The starting design is a 66-residue minibinder that rests two helices and their connecting loop against its target, a hemerythrin-like domain-containing protein.

Starting design: MTEEEKEAEREELESQLIFLSFQQEEVEDVLENNPGRIGYELYKIWYPQILQLKKEIRQELAELDQ

Target: MMPVAPLMIEHRLIERMIRVIGAQLTQMEKKSEVNIEFVEEAVDFIRTYTDSCHHGKEEDILFRDLKVKPLTGELQRILDELIDEHRKGREVVGQLVKAKEQYIRGETEAISRIIACMRYLVDFYPKHIEKEDRNFFLPCMVYFTKQEQDAMLKEEMDFDRNFVHVRYKAVVESAERACGLGKPQG

The predicted pose of the binder on its target:
Amino acid sequence: MMPVAPLMIEHRLIERMIRVIGAQLTQMEKKSEVNIEFVEEAVDFIRTYTDSCHHGKEEDILFRDLKVKPLTGELQRILDELIDEHRKGREVVGQLVKAKEQYIRGETEAISRIIACMRYLVDFYPKHIEKEDRNFFLPCMVYFTKQEQDAMLKEEMDFDRNFVHVRYKAVVESAERACGLGKPQG
Amino acid sequence: MTEEEKEAEREELESQLIFLSFQQEEVEDVLENNPGRIGYELYKIWYPQILQLKKEIRQELAELDQ
């Protein structure tokens, strides 16, 4: 079984939400207003689905098992970059939450910080995902036997909590409807 | 196997079916609607594996109830 296939499928849902975040960001820039409810929804999606669920499986299963393999210099460099990028993403989401709280308290300069954080995330995640999809996931599979891959897939299935994928797919679909986006068709 | 052990195993197997059902739904959408999507050839391989895993898990659930 191929343990990176489920991870790559999860990227498709994350990409849909990132597109919605981009559309909302454009509206917030145009109106100079913050859609607080949407910012809170985006933060929840990124922290729960993207980070705890998806990056949790990458870090606790895939990256853990790769660290004991004799990776090429290039794959080791990419692994190190991906770990740093997960940390940076967490930092920027923390800054976004802080800026949102400042905005709620009436601090007018917080709007520019919210926009900057959201812009960073919208530009960051597609590049991060492309690096994993194109340059990392499949090349890394050569280091694992079929038995190791099957065990990793089982761990991934056991890692996911009840209904997280169904819940966050519904969140993405609702957010797409709210901003007039249909599901990407290609 | 105790009744508590059976219930824990049932919950684990049911959670795996939920995971695989999500995977199946997303793969079917890409295969039907987005043949140019990155990973398309990987998804064509993954799809029959999803179906086989679900079959095996349903069999395990049936055996657990005997």
């Amino acid at each position: 079984m191929m343990p990176v296939a489920p991870l790559m499928i999860e990227h498709r849902l994350i990409e849909r939400m990132i597109r919605v975040i981009g559309a909302q960001l454009t509206q917030m820039e145009k109106k100079s207003e913050v859609n607080i409810e949407f910012v809170e929804e985006a933060v929840d999606f990124i922290r729960t689905y993207t980070d705890s669920c998806h990056h949790g499986k990458e870090e606790d299963i895939l990256f853990r098992d790769l660290k004991v393999k004799p990776l090429t210099g290039e794959l080791q460099r990419i692994l190190d970059e991906l770990i740093d990028e997960h940390r940076k993403g967490r930092e920027v989401v923390g800054q976004l939450v802080k800026a949102k709280e400042q905005y709620i308290r009436g601090e007018t300069e917080a709007i520019s910080r919210i926009i900057a954080c959201m812009r960073y995330l919208v530009d960051f995640y597609p590049k991060h995902i492309e690096k994993e999809d194109r340059n990392f996931f499949l090349p890394c599979m050569v280091y694992f036997t079929k038995q190791e891959q099957d065990a990793m897939l089982k761990e991934e299935m056991d890692f996911d909590r009840n209904f997280v994928h169904v819940r966050y797919k519904a969140v993405v679909e609702s957010a797409e409807r709210a901003c007039g986006l249909g599901k990407p068709q290609g | 196997m105790t009744e508590e052990e059976k219930e824990a195993e049932r919950e684990e197997l049911e959670s795996q079916l939920i995971f695989l059902s999500f995977q199946q739904e997303e793969v079917e959408d890409v295969l039907e609607n987005n043949p140019g999507r990155i990973g398309y050839e990987l998804y064509k391989i993954w799809y029959p594996q999803i179906l086989q895993l679900k079959k095996e898990i349903r069999q395990e659930l049936a055996e657990l109830d005997q």

The binder's first helix supplies most of the interface. Its F19, L20, F22 and V27 cover a largely nonpolar surface that includes the target's P6, I9, L13 and M157, with charged residues on either side. The loop passes the target's R12 and R134, and the second helix lays L42, Y43 and W46 against the target's N-terminal stretch. All structures and outcomes here are computed predictions rather than measurements, so real binding may differ.

Each round alters the parent, meaning the best design so far.

## Round 1: I45M

Problem: The binder's I45, in the second helix, has no lasting contact with the target. What does a flexible methionine do here?

Solution: Predicted affinity is about the same, and the starting design remains the parent. M45 finds no steady partner either, which probably explains the indifference.

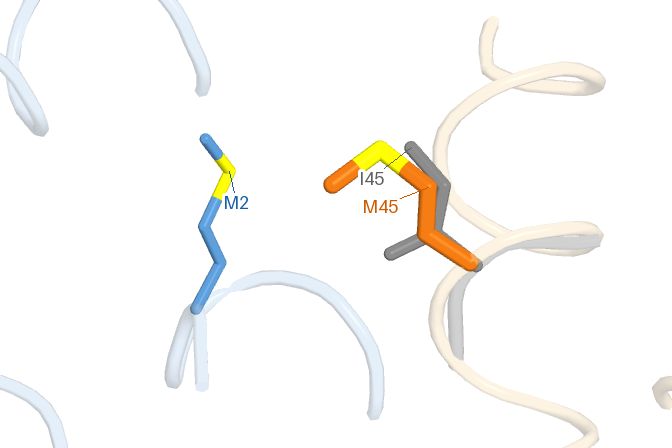
I45M near the target's M2, with the old side chain in gray, the new one in orange and target residues in blue. These views use one predicted model apiece and draw its polar contacts as dashes; the text counts only contacts that most of the models share.

## Round 2: F22S

Problem: In the first helix, F22 lies against the target's L13, H165 and K169. How does a small, polar serine compare?

Solution: The modelled interaction gets weaker, so F22 stays. Serine only grazes the target's H165, and two hydrogen bonds elsewhere disappear. The ring likely fills a space that serine cannot span.

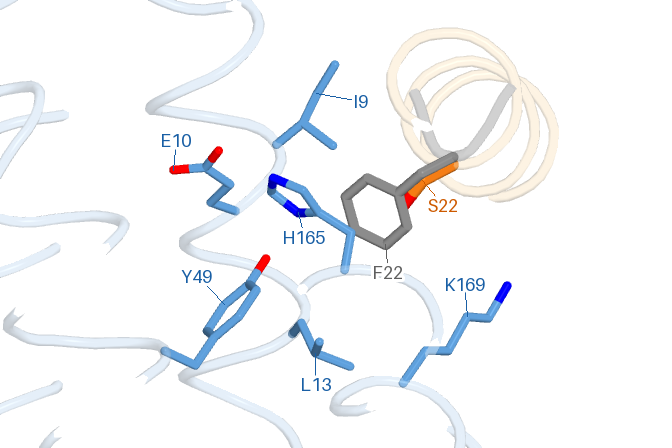
F22S with the target's L13, H165 and K169 among the surrounding residues.

## Round 3: Y43T

Problem: The second helix's Y43 touches the target's M8 and I9 and hydrogen-bonds to its R12. What follows from shortening it to threonine?

Solution: Little changes in predicted affinity, and the parent is kept. T43 makes no steady contact, but the binder's W46 now reaches the target's M2 and M8, perhaps compensating.

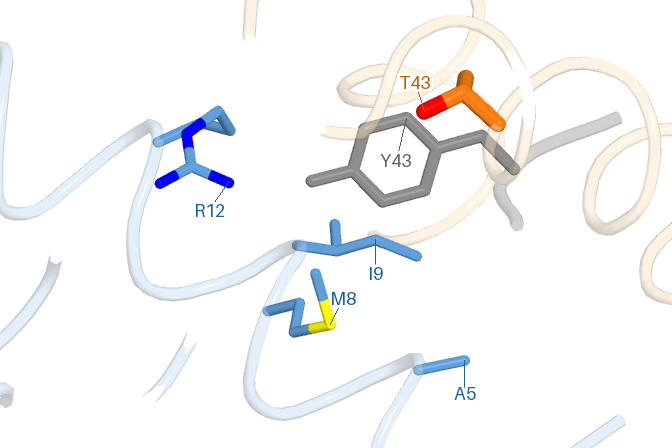
Y43T beside the target's A5, M8, I9 and R12.

## Round 4: E12R

Problem: The binder's E12, in the first helix, forms a salt bridge with the target's K154 and sits near its acidic D158. What happens when the charge is reversed?

Solution: Predicted affinity rises, and this variant becomes the parent. The arginine rests against the target's D158 and pairs with its charge, although K154 is now a like-charged neighbour. Each version has one attraction and one repulsion, so the advantage may come from the closer fit against D158.

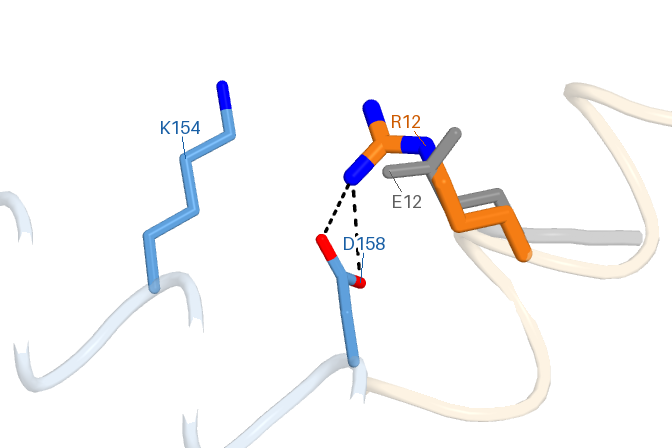
E12R with the target's K154 and D158.

## Round 5: Q16R/I18H

Problem: On the first helix, Q16 touches the target's M157 and hydrogen-bonds to its D158, while I18 meets the target's F163. How do arginine and histidine fare together?

Solution: The modelled interaction holds level, and neither substitution is taken up. The arginine keeps the M157 contact and forms a salt bridge with D158, and the histidine still meets F163. Both seem to take over existing jobs.

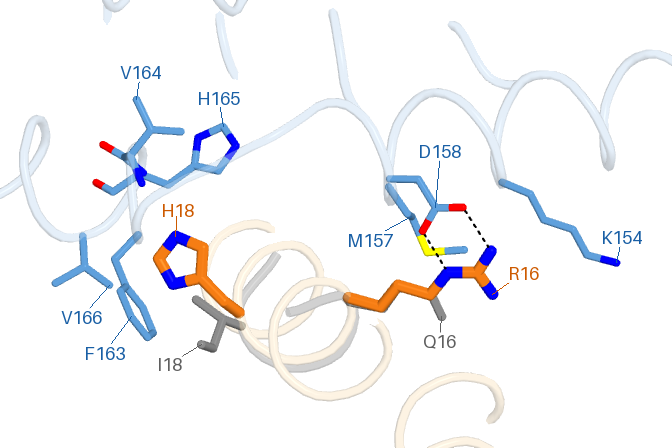
Q16R/I18H with target residues including M157, D158 and F163.

## Round 6: V27M

Problem: V27, late in the first helix, leans on the target's I9. Does a longer nonpolar side chain make a difference?

Solution: Hardly any in predicted affinity, so the parent stands. Methionine touches the same I9, while the second helix gains some contacts and loses others. Its flexibility may let it fit without adding anything useful.

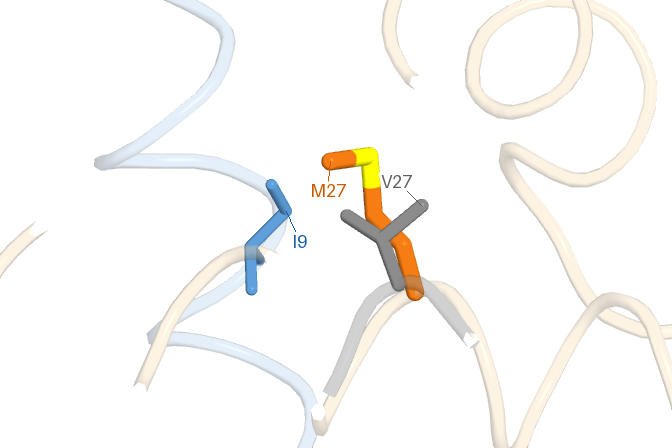
V27M next to the target's I9.

## Round 7: Q16R

Problem: The parent's Q16 still contacts the target's M157 and D158. What does arginine do here on its own?

Solution: Predicted affinity is essentially unchanged, and the parent keeps glutamine. A salt bridge again replaces the hydrogen bond to D158, with the M157 contact intact. The binder's R12 already pairs with that aspartate, so a second positive charge may add little.

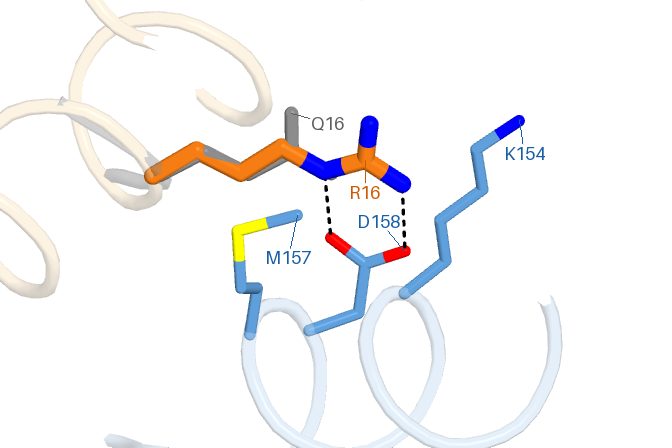
Q16R alongside the target's K154, M157 and D158.

## Round 8: E25W/E26Q

Problem: The first helix's E25 and E26 both form salt bridges with the target's K169, and E26 also touches the target's I9. What if both become uncharged?

Solution: The modelled interaction is about as strong as before, and the parent is retained. W25 lies against the target's L13 and K169, and Q26 against the target's I9 and R12. New packing may offset the lost salt bridges, but the two substitutions cannot be judged separately.

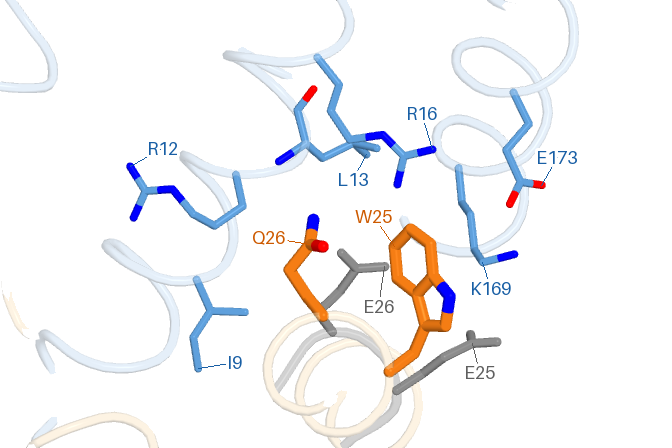
E25W/E26Q with target residues including I9, R12, L13 and K169.

## Round 9: I38P

Problem: I38, in the binder's loop, contacts the target's D133 and R134. What is the effect of proline?

Solution: Predicted affinity falls, and the substitution is dropped. Proline keeps the contact with R134 but loses D133. It also restricts the backbone and lacks an amide hydrogen, which may matter more to this loop than the missing contact.

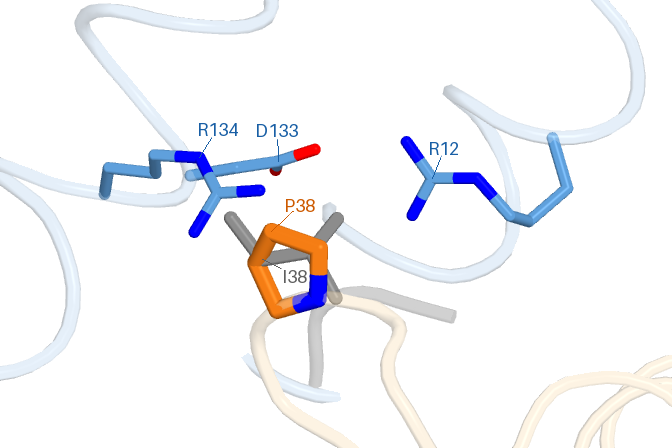
I38P near the target's R12, D133 and R134.

## Round 10: V27W

Problem: The binder's V27 touches only the target's I9. How does the design respond to tryptophan there?

Solution: The modelled interaction weakens, so valine remains. W27 reaches the target's A5 as well as I9, but the binder's F22 loses the target's L13, and the binder's Q23 loses I9. A large, rigid ring probably disturbs its neighbours where methionine could bend aside.

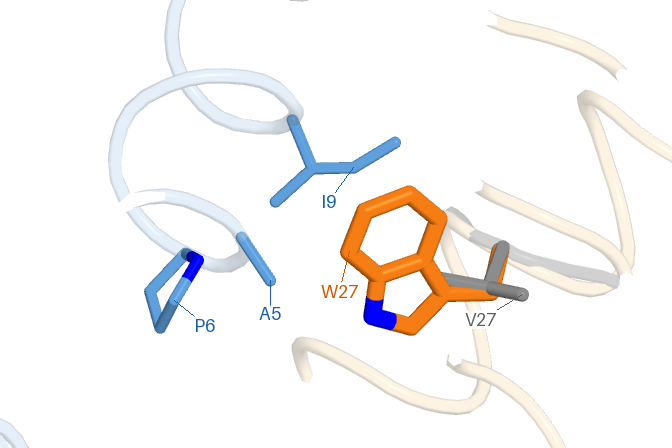
V27W with the target's A5, P6 and I9.

## Round 11: I18T

Problem: The first helix's I18 sits against the target's F163. What does a smaller, more polar threonine change?

Solution: Predicted affinity barely moves, and the parent carries on. Threonine still touches F163, as histidine did, suggesting that this contact is undemanding.

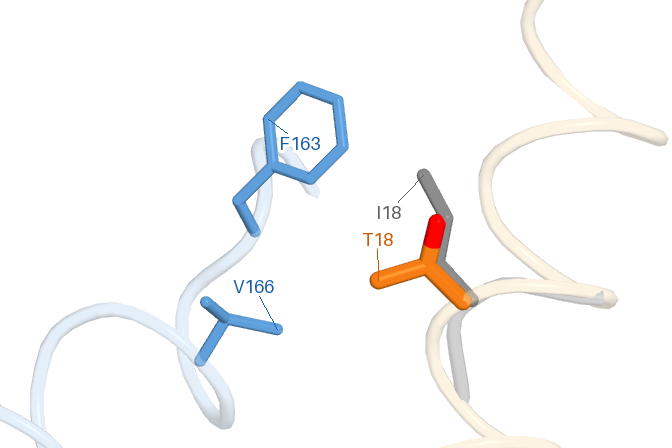
I18T beside the target's F163 and V166.

## Round 12: Q16R/N34E

Problem: The binder's Q16 contacts the target's M157 and D158. In the loop, N34 touches the target's last residue, G186, and hydrogen-bonds to its backbone. What comes of giving both positions a charge?

Solution: The modelled interaction gets stronger, and both substitutions enter the parent. The binder's R16 pairs with the target's D158. E34 forms a salt bridge with the target's R12, as the binder's E26 and D29 now do, while its Y43 loses a hydrogen bond to that arginine. Since Q16R alone was neutral on the same parent, N34E and this acidic cluster are the likely cause, though the two substitutions may cooperate.

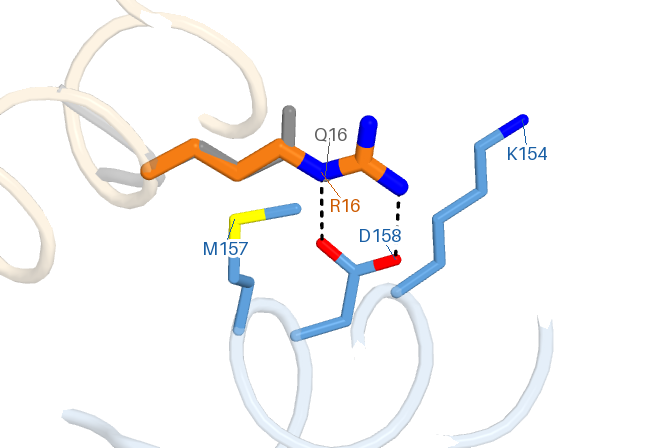
The Q16R substitution of this pair, with the target's K154, M157 and D158.

## Round 13: Q23L

Problem: Q23, in the first helix, lies on the target's P6 and I9 and hydrogen-bonds to the backbone of P6. How does leucine, similar in size but nonpolar, compare?

Solution: Predicted affinity rises, making this the new parent. Leucine gives up the hydrogen bond but keeps both packing partners, and probably suits their greasy surface better than an amide does. That bond also vanished in several neutral variants, so it may have been worth little.

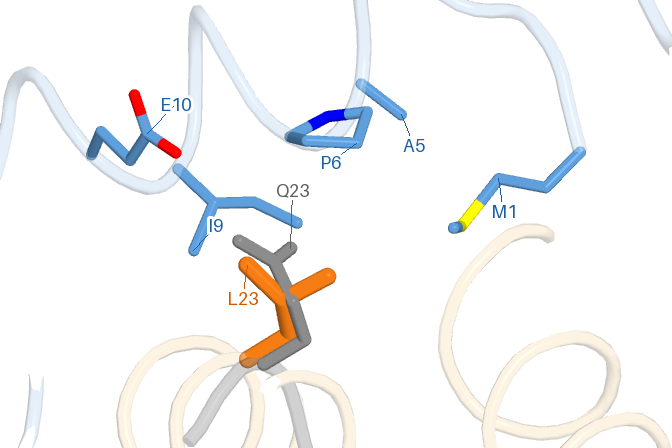
Q23L among the target's M1, A5, P6, I9 and E10.

## Round 14: I38A

Problem: The loop's I38 still rests on the target's D133 and R134. What happens when it is trimmed to alanine?

Solution: The modelled interaction stays much the same, and isoleucine is kept. Alanine merely brushes R134, and the binder's E26 and D29 lose their salt bridges to the target's R12 as Y43 regains its hydrogen bond. Bulk seems dispensable here, supporting a backbone explanation for the proline result.

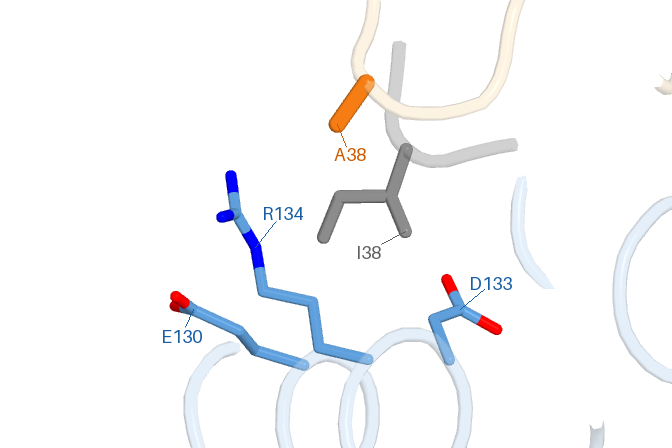
I38A near the target's E130, D133 and R134.

## Round 15: I38S

Problem: What if the same I38, against the target's D133 and R134, becomes a polar serine?

Solution: There is no clear shift in predicted affinity, so the parent is unchanged. Serine makes only glancing contact with R134, and the surrounding contacts rearrange as they did with alanine. The position apparently accepts a small side chain of either polarity.

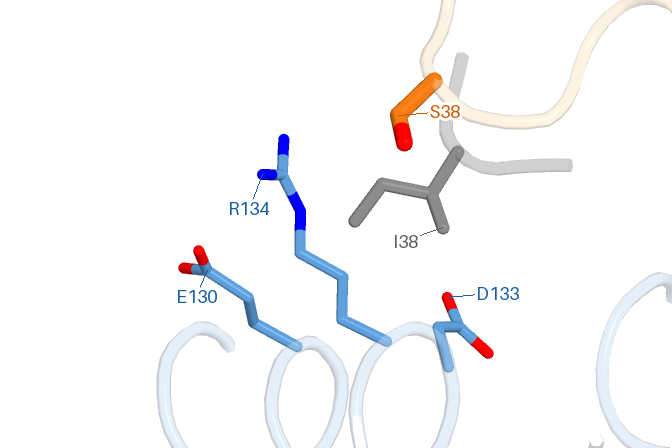
I38S near the target's E130, D133 and R134.

## What this target wants

The best design is the round 13 variant, E12R/Q16R/Q23L/N34E. Its predicted affinity ranks far above that of the start, and its interface is modelled with confidence.

Final design: MTEEEKEAERERLESRLIFLSFLQEEVEDVLENEPGRIGYELYKIWYPQILQLKKEIRQELAELDQ

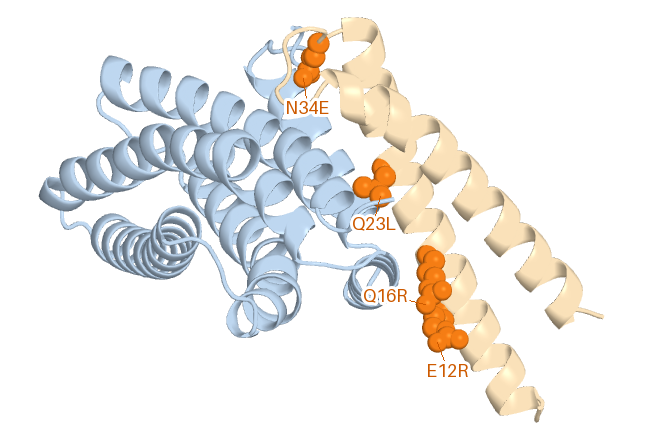
The whole final complex, with the target in pale blue, the binder in pale orange and side chains that differ from the start as orange spheres.

The predictions favor a nonpolar centre on the binder's first helix: a large ring at 22 against the target's L13, H165 and K169, and leucine at 23 over the target's P6 and I9. The binder's F19, L20 and W46 extend this surface, although no substitution tests them.

Around that centre, they favor arginine at binder position 12, facing the target's D158, and glutamate at 34, facing the target's R12. The glutamate is seen only together with arginine at 16, which is neutral alone. Binder positions 18, 43 and 45 tolerate the substitutions tried, as do 25 and 26 when changed together, and 38 accepts alanine or serine.

The predictions argue against shrinking position 22 to serine, crowding 27 with tryptophan where valine or methionine fits, and placing proline in the loop at 38.